User: The target is a kinesin light chain from Triparma, possibly a single domain of it. The site spans several helices and adjoining loops, and the binder is a nanobody.

Target sequence: MSTASDYISEALIEKLRDLLKRMERALGEENVVTLWTLNSLGVQLNENKEFEEAKEVWERCLAGRMKVLGEDHKDTLGSLNILGAVYEGLKNYEKALEYYERALEGCERLLGKNHPETLGTVVNIAIIYKVQKDYEKAEELYQRALEGYEAQLGKYKKATKDCA

Starting nanobody: QVQLQESGGGLVQAGGSLRLSCAASGSLFSNYFLGWYRQAPGKEREFVAAILRGGRTIYADSVKGRFTISRDNAKNTVYLQMNSLKPEDTAVYYCAVLGSFSAGQLYWGQGTQVTVSS

This is the structural model for those sequences.
């Protein structure tokens, strides 16, 4: 039996499908607003456990963002991370790594090696290596992420004291 | 979109214990950093503890050995067990999250008051 939460999720999905059609007509399939709406539909489909359709929607979104914004744009990098997580959930670890590593490369260039989003991608990759029993590579990546977060948090803490 | 709900705060004597919890609603695959910050009156918000996806933990020096962070991935919930509490631990405690949709910005909840007397 559906719960109230499931009913609300299905209603939101229908609204997003309608909105998507209207955005496609008004702005075109490759406009950034249309692509944002497409990404939002993917999120709601995933929360409603419609994983195959969510994957298809997010692959379409990535393709559009690559064409319009390029690989190094923050929205494109977000789509790469999402697809990494999608393929990780499907246990396709080769594709998950492909997407995560592209995202990591771009995040490092755009945001820097110690940016929280960059470090989050490092953690995601470490988990894939751990699942595949490459414990040495996983540990290397975990250690990088720990050091990066600790440096940030310590700097933030010290900078607060210094400024006072 | 992440929604955070803290609970478990209260008034406790020095040396006592409290357990805070925080349920993070929203996307399950986005929560690679869950943690706690705190803010005492007139002070800036400061880091307390975090747990990364995969279980690795980070603690502020002031709480190491007294506080333990853990998470339940199925419930997307983070816990902070606070033992040997001191008056200087008095603060509003904020659950914090970083995920794929956060754009590098920590999201925090409304906070829960912890008051340690005497």
């Amino acid at each position: 039996m559906s719960t109230a939460s499931d009913y609300i999720s299905e209603a939101l999905i229908e609204k997003l499908r309608d909105l998507l059609k209207r955005m496609e007509r008004a702005l075109g399939e490759e406009n950034v607003v249309t692509l944002w709406t497409l990404n939002s539909l993917g999120v709601q489909l995933n929360e409603n456990k419609e994983f195959e359709e969510a994957k298809e929607v997010w692959e379409r979104c990535l393709a559009g963002r690559m064409k319009v914004l390029g690989e190094d744009h923050k929205d494109t990098l977000g789509s790469l991370n999402i697809l990494g997580a999608v393929y990780e959930g499907l246990k396709n670890y080769e594709k998950a790594l492909e997407y995560y590593e592209r995202a990591l490369e771009g995040c490092e260039r755009l945001l820097g090696k110690n940016h929280p989003e960059t470090l989050g991608t490092v953690v995601n990759i470490a988990i894939i290596y751990k699942v595949q029993k490459d414990y040495e590579k996983a540990e290397e990546l975990y250690q990088r992420a720990l050091e990066g977060y600790e440096a940030q948090l310590g700097k933030y803490k010290k900078a607060t004291k210094d400024c006072a | 979109q992440v929604q955070l709900q803290e609970s478990g705060g209260g008034l406790v004597q020095a040396g006592g214990s409290l357990r805070l919890s925080c349920a993070a609603s929203g996307s399950l695959f986005s929560n690679y950093f869950l943690g706690w910050y705190r803010q005492a009156p007139g002070k800036e918000r400061e880091f307390v503890a975090a747990i990364l996806r995969g279980g690795r933990t980070i603690y502020a020096d002031s709480v190491k050995g007294r506080f333990t962070i853990s998470r339940d991935n199925a419930k997307n919930t983070v816990y902070l067990q606070m033992n040997s509490l001191k008056p200087e631990d008095t603060a509003v405690y904020y659950c914090a999250v970083l995920g794929s949709f956060s754009a590098g910005q920590l999201y925090w909840g409304q906070g829960t008051q912890v008051t340690v007397s005497s």

How are substitutions judged?

Expert: Each trial is compared with the working design, the best so far. All structures and outcomes come from computed predictions, not from binding measurements. Numbering runs sequentially along each chain, without an antibody scheme.

User: What does Y32→F in CDR1 do?

Expert: The modelled interface deteriorates. Y32 hydrogen-bonds to target E117 and rests against G120. Phenylalanine keeps the ring but lacks the hydroxyl, which suggests the bond matters, although the variant has no reliable pose to confirm it.

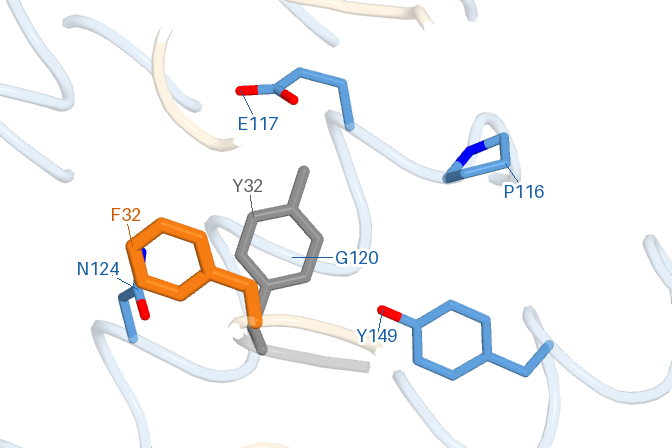
Y32→F near target E117 and G120, with the old side chain gray, the new one orange and target residues blue. Here and below, any dashes link polar atoms that lie close in one sampled model; the discussion ignores those that don't recur across predictions.

User: And L52→G in CDR2?

Expert: The modelled interface deteriorates sharply. L52 lies against target L146 and Y149, and glycine has no side chain to cover that hydrophobic patch. This is the likely cause, though the variant's placement is uncertain.

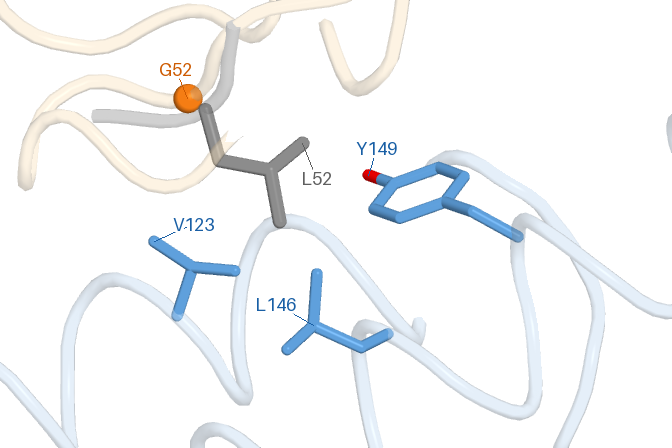
L52→G laid onto the earlier pose, beside target V123, L146 and Y149.

User: How does F29→L in CDR1 fare?

Expert: There is a large deterioration, and no dependable pose emerges. F29 contacts target N46 and W58. Leucine is also hydrophobic, so the ring's size or flat shape probably matters.

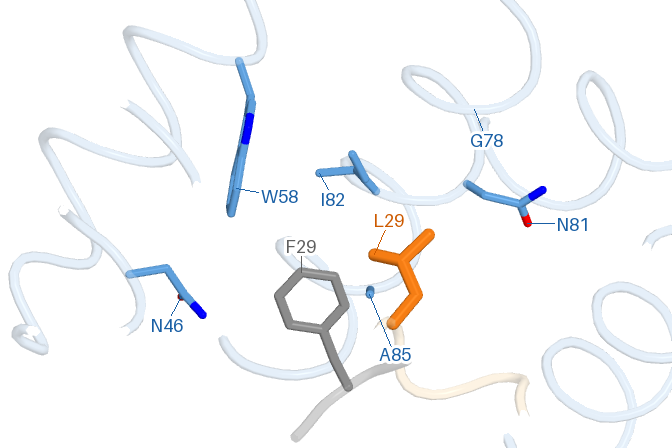
F29→L laid onto the earlier pose, near target N46, W58 and I82.

User: What about R56→M in CDR2?

Expert: The modelled interface deteriorates. Methionine preserves arginine's packing against target Y142 and L146 but loses the salt bridge to E139. Elsewhere, binder L28 gains contact with target N46, while binder L52 loses target L146. Packing alone seems unable to replace the charge pair.

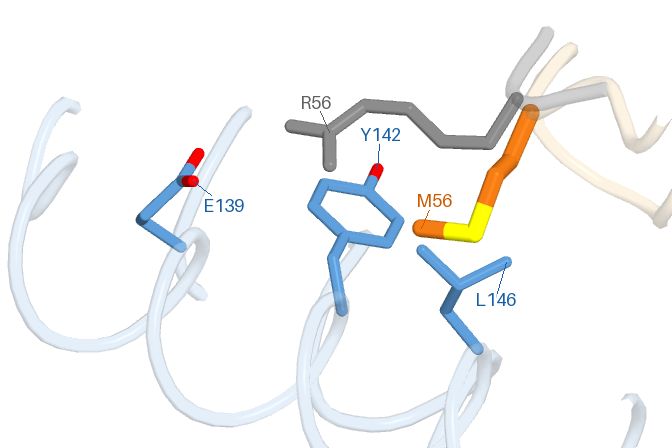
R56→M beside target E139, Y142 and L146.

User: What happens with S100→A/G104→R in CDR3?

Expert: Together they make the modelled interface deteriorate. S100 grazes target N81 and E117, and alanine only E117. G104 brushes target H115, P116 and E117, whereas arginine brushes K74. Such faint contacts neither explain the result nor single out a substitution.

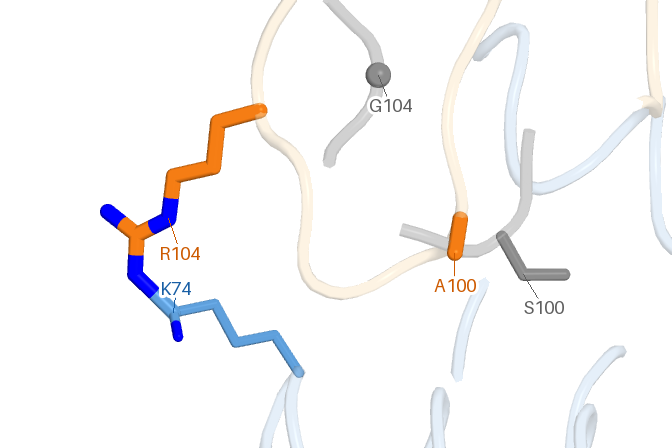
S100→A/G104→R near target K74, with the old binder laid onto the new pose.

User: And Y32→W?

Expert: The modelled interface deteriorates. Tryptophan makes no stable contact in place of tyrosine's with target E117 and G120, and binder F29 loses target W58. A larger ring apparently cannot reproduce tyrosine's fit.

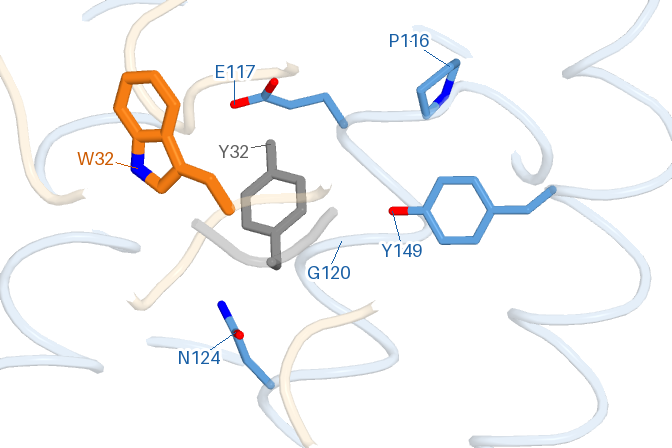
Y32→W near target P116, E117 and G120.

User: What comes of A103→K in CDR3?

Expert: A steep deterioration follows, leaving the pose unresolved. A103 only skims target H115 and E117. A positive charge might seem suited to that glutamate, but there may be too little room for lysine.

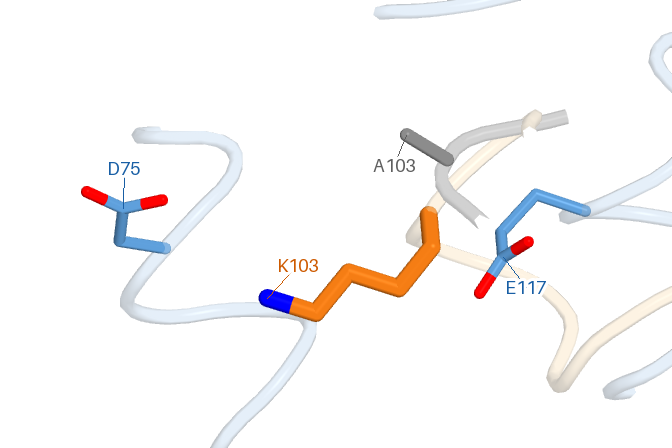
A103→K laid onto the earlier pose, near target D75 and E117.

User: How about L52→K/S100→N?

Expert: The modelled interface deteriorates greatly, and the variant cannot be placed reliably. Lysine brings a charge where leucine meets target L146 and Y149, which is plausibly costly. Asparagine replaces a serine that grazes target N81 and E117, and its share cannot be separated.

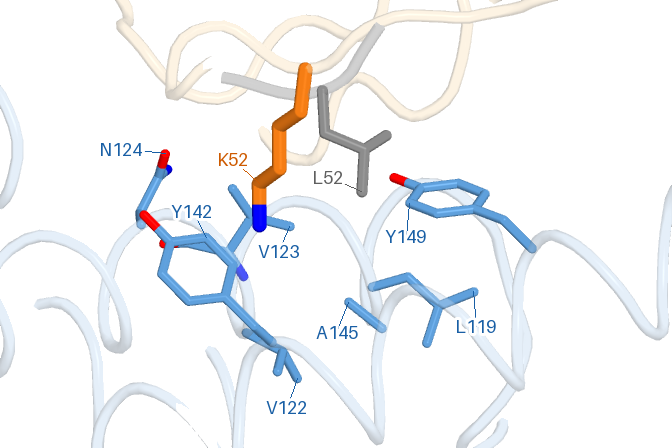
L52→K laid onto the earlier pose, near target V123, Y142 and Y149.

User: What does F33→Y in CDR1 give?

Expert: It gives a deterioration, with no trustworthy pose. F33 sits against target Y149, and an added hydroxyl may be too bulky or polar for that spot.

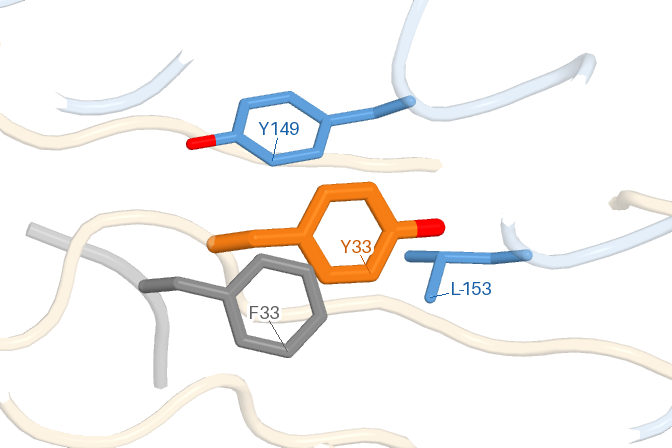
F33→Y beside target Y149 and L153.

User: And S100→E?

Expert: The modelled interface deteriorates severely. Serine lightly touches target N81 and E117, so glutamate could bring two negative charges together. Without a settled pose, that repulsion remains an inference.

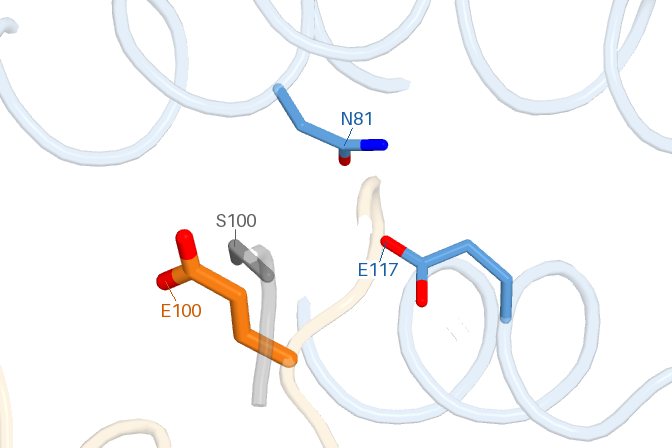
S100→E laid onto the earlier pose, near target N81 and E117.

User: What about N31→I in CDR1?

Expert: The modelled interface improves, and I31 enters the working design. Neither the polar asparagine nor the hydrophobic isoleucine touches the target consistently, so the contacts do not explain the gain.

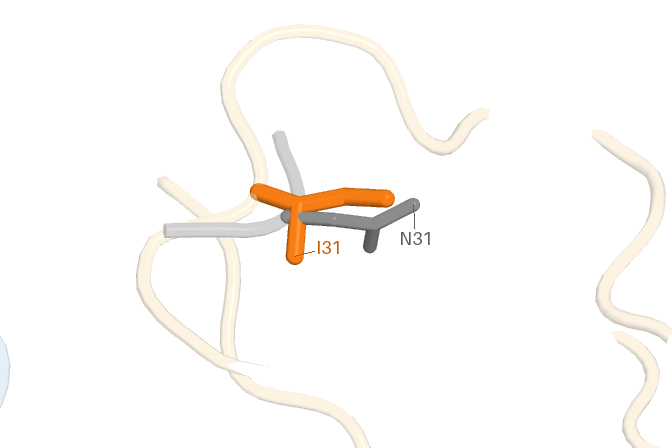
N31→I, with no target residue close enough to draw.

User: How does S27→F in CDR1 fare?

Expert: The deterioration is large, and the pose becomes uncertain. In the working design, S27 has a backbone hydrogen bond with target E47. A bulky ring might disturb that close approach.

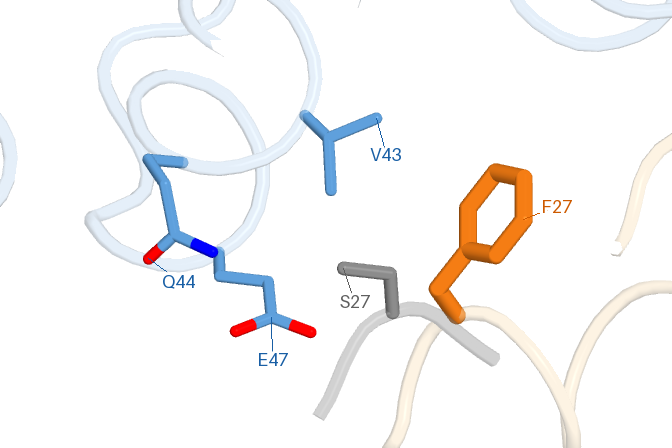
S27→F laid onto the earlier pose, near target V43, Q44 and E47.

User: And I58→Y in CDR2?

Expert: The modelled interface deteriorates sharply. I58 nestles against target L146, E150 and L153. Tyrosine's longer, polar-tipped side chain may not fit there, but no firm pose is available to check.

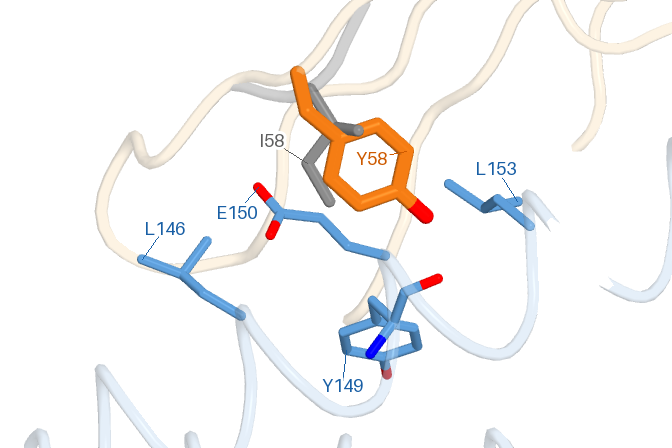
I58→Y laid onto the earlier pose, beside target L146, E150 and L153.

User: What happens with F33→L/A103→G?

Expert: The modelled interface improves, and both join the working design. L33 keeps the contact with target Y149, while G103 gives up alanine's backbone hydrogen bond to target E117.

The pose also shifts. Binder F101 gains packing against target N81 and G120, binder Y32 meets target P116 but loses its hydrogen bond to E117, and binder L98 leaves target P116. Smaller residues may let the loops settle differently, but neither substitution can take the credit alone.

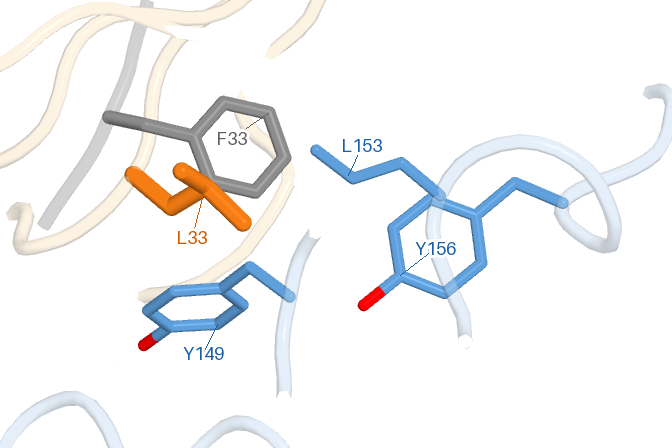
F33→L beside target Y149, L153 and Y156.

User: What does G99→R in CDR3 do?

Expert: It improves the modelled interface and is carried forward. Glycine has no steady contact, and arginine only brushes target E117, but the pose moves. Binder F29, L98 and F101 gain target I82, Y149 and L77, respectively. Binder Y32 loses target P116, and F101 loses target G120 and N124. The benefit may come from this rearrangement or from attraction to the glutamate.

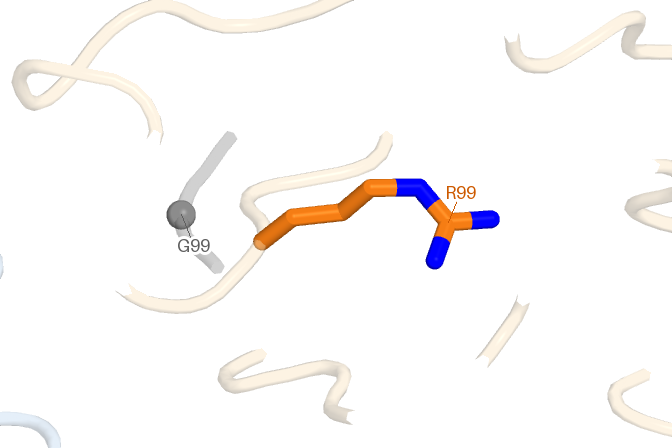
G99→R, with no target residue near enough to be drawn.

User: How about R53→L in CDR2?

Expert: The modelled interface deteriorates greatly. R53 forms a salt bridge with target E88, hydrogen-bonds to N124 and lies against I127. Leucine keeps none of these, the pose shifts, and binder R56 loses target L146. Arginine's reach and charged tip both appear important.

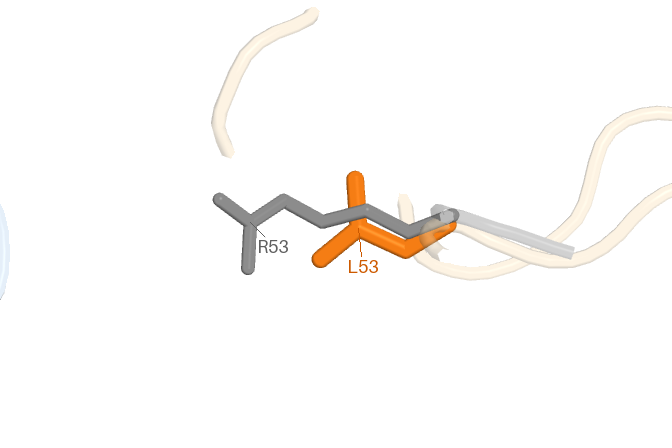
R53→L, with the old binder laid onto the new pose and no target residue close enough to draw.

User: And Y32→G/L33→V?

Expert: A large deterioration results. In the working design, Y32 again hydrogen-bonds to target E117 and packs against it and G120, all of which glycine loses. L33 touches target Y149 and L153, but valine reaches only Y149. Binder L98 also loses target Y149. Either substitution could contribute.

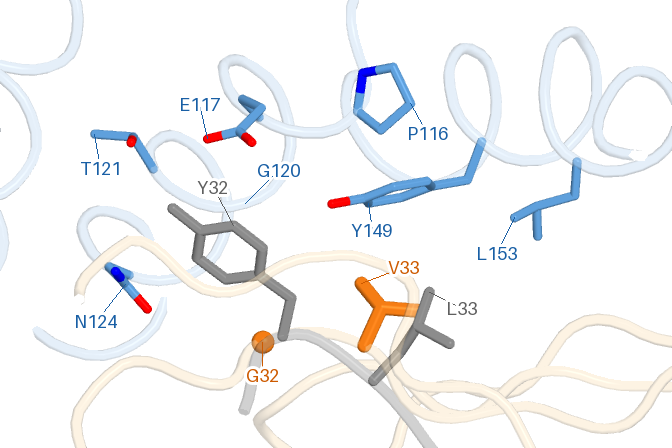
Y32→G/L33→V near target E117, G120, Y149 and L153.

User: What about Y32→F/Q105→N?

Expert: The modelled interface deteriorates severely. Phenylalanine loses tyrosine's contacts with target E117 and G120, and binder F101 stops packing against E117. Position 105 in CDR3 has no lasting contact with either side chain. The earlier trial of Y32→F alone implicates the missing hydroxyl, though Q105→N may add to the loss.

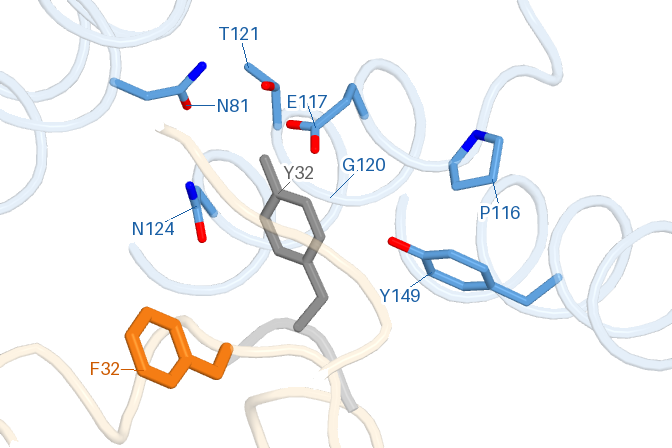
Y32→F near target P116, E117 and G120.

User: Which design is best overall?

Expert: It carries N31→I/F33→L/G99→R/A103→G. Its modelled interface is greatly improved over the start and is predicted with confidence.

Final sequence: QVQLQESGGGLVQAGGSLRLSCAASGSLFSIYLLGWYRQAPGKEREFVAAILRGGRTIYADSVKGRFTISRDNAKNTVYLQMNSLKPEDTAVYYCAVLRSFSGGQLYWGQGTQVTVSS

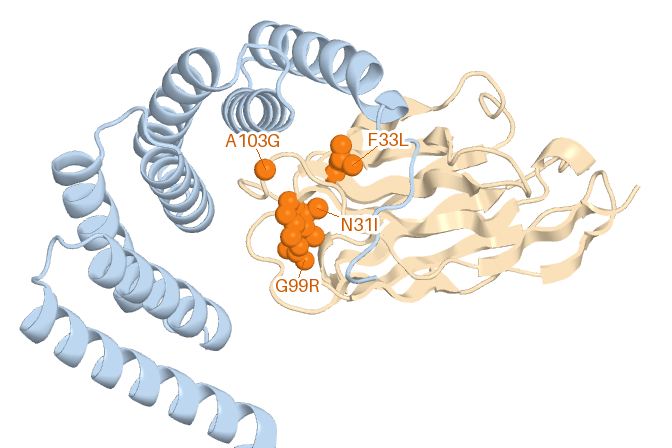
The whole final complex, with the target pale blue, the binder pale orange and side chains that differ from the start as orange spheres.

User: What does this target want from a binder?

Expert: The predictions favor hydrophobic cover for target L146, Y149 and L153, shared among binder L33, F47, L52, I58 and L98. They also favor arginines at binder positions 53 and 56, paired with target E88 and E139, and an aromatic F29 against target N46, W58 and I82.

Target E117 is a hub for hydrogen bonds, with one from binder Y32 and backbone bonds involving binder F101 and S102. F101 also packs against target L77, G78, N81 and C107. Binder Y37, G104 and L106 gather around target Y156, and Y37 bonds to the backbone of target L153. Binder I31 and R99 are favored despite little direct contact, while L33 and G103 are supported only as a pair.

The predictions argue against replacing binder Y32, removing the charge at 53 or 56, or shrinking 29 or 52. They also disfavor phenylalanine at 27, tyrosine at 33 or 58, glutamate at 100 and lysine at 103, where added bulk or charge seems to fit poorly.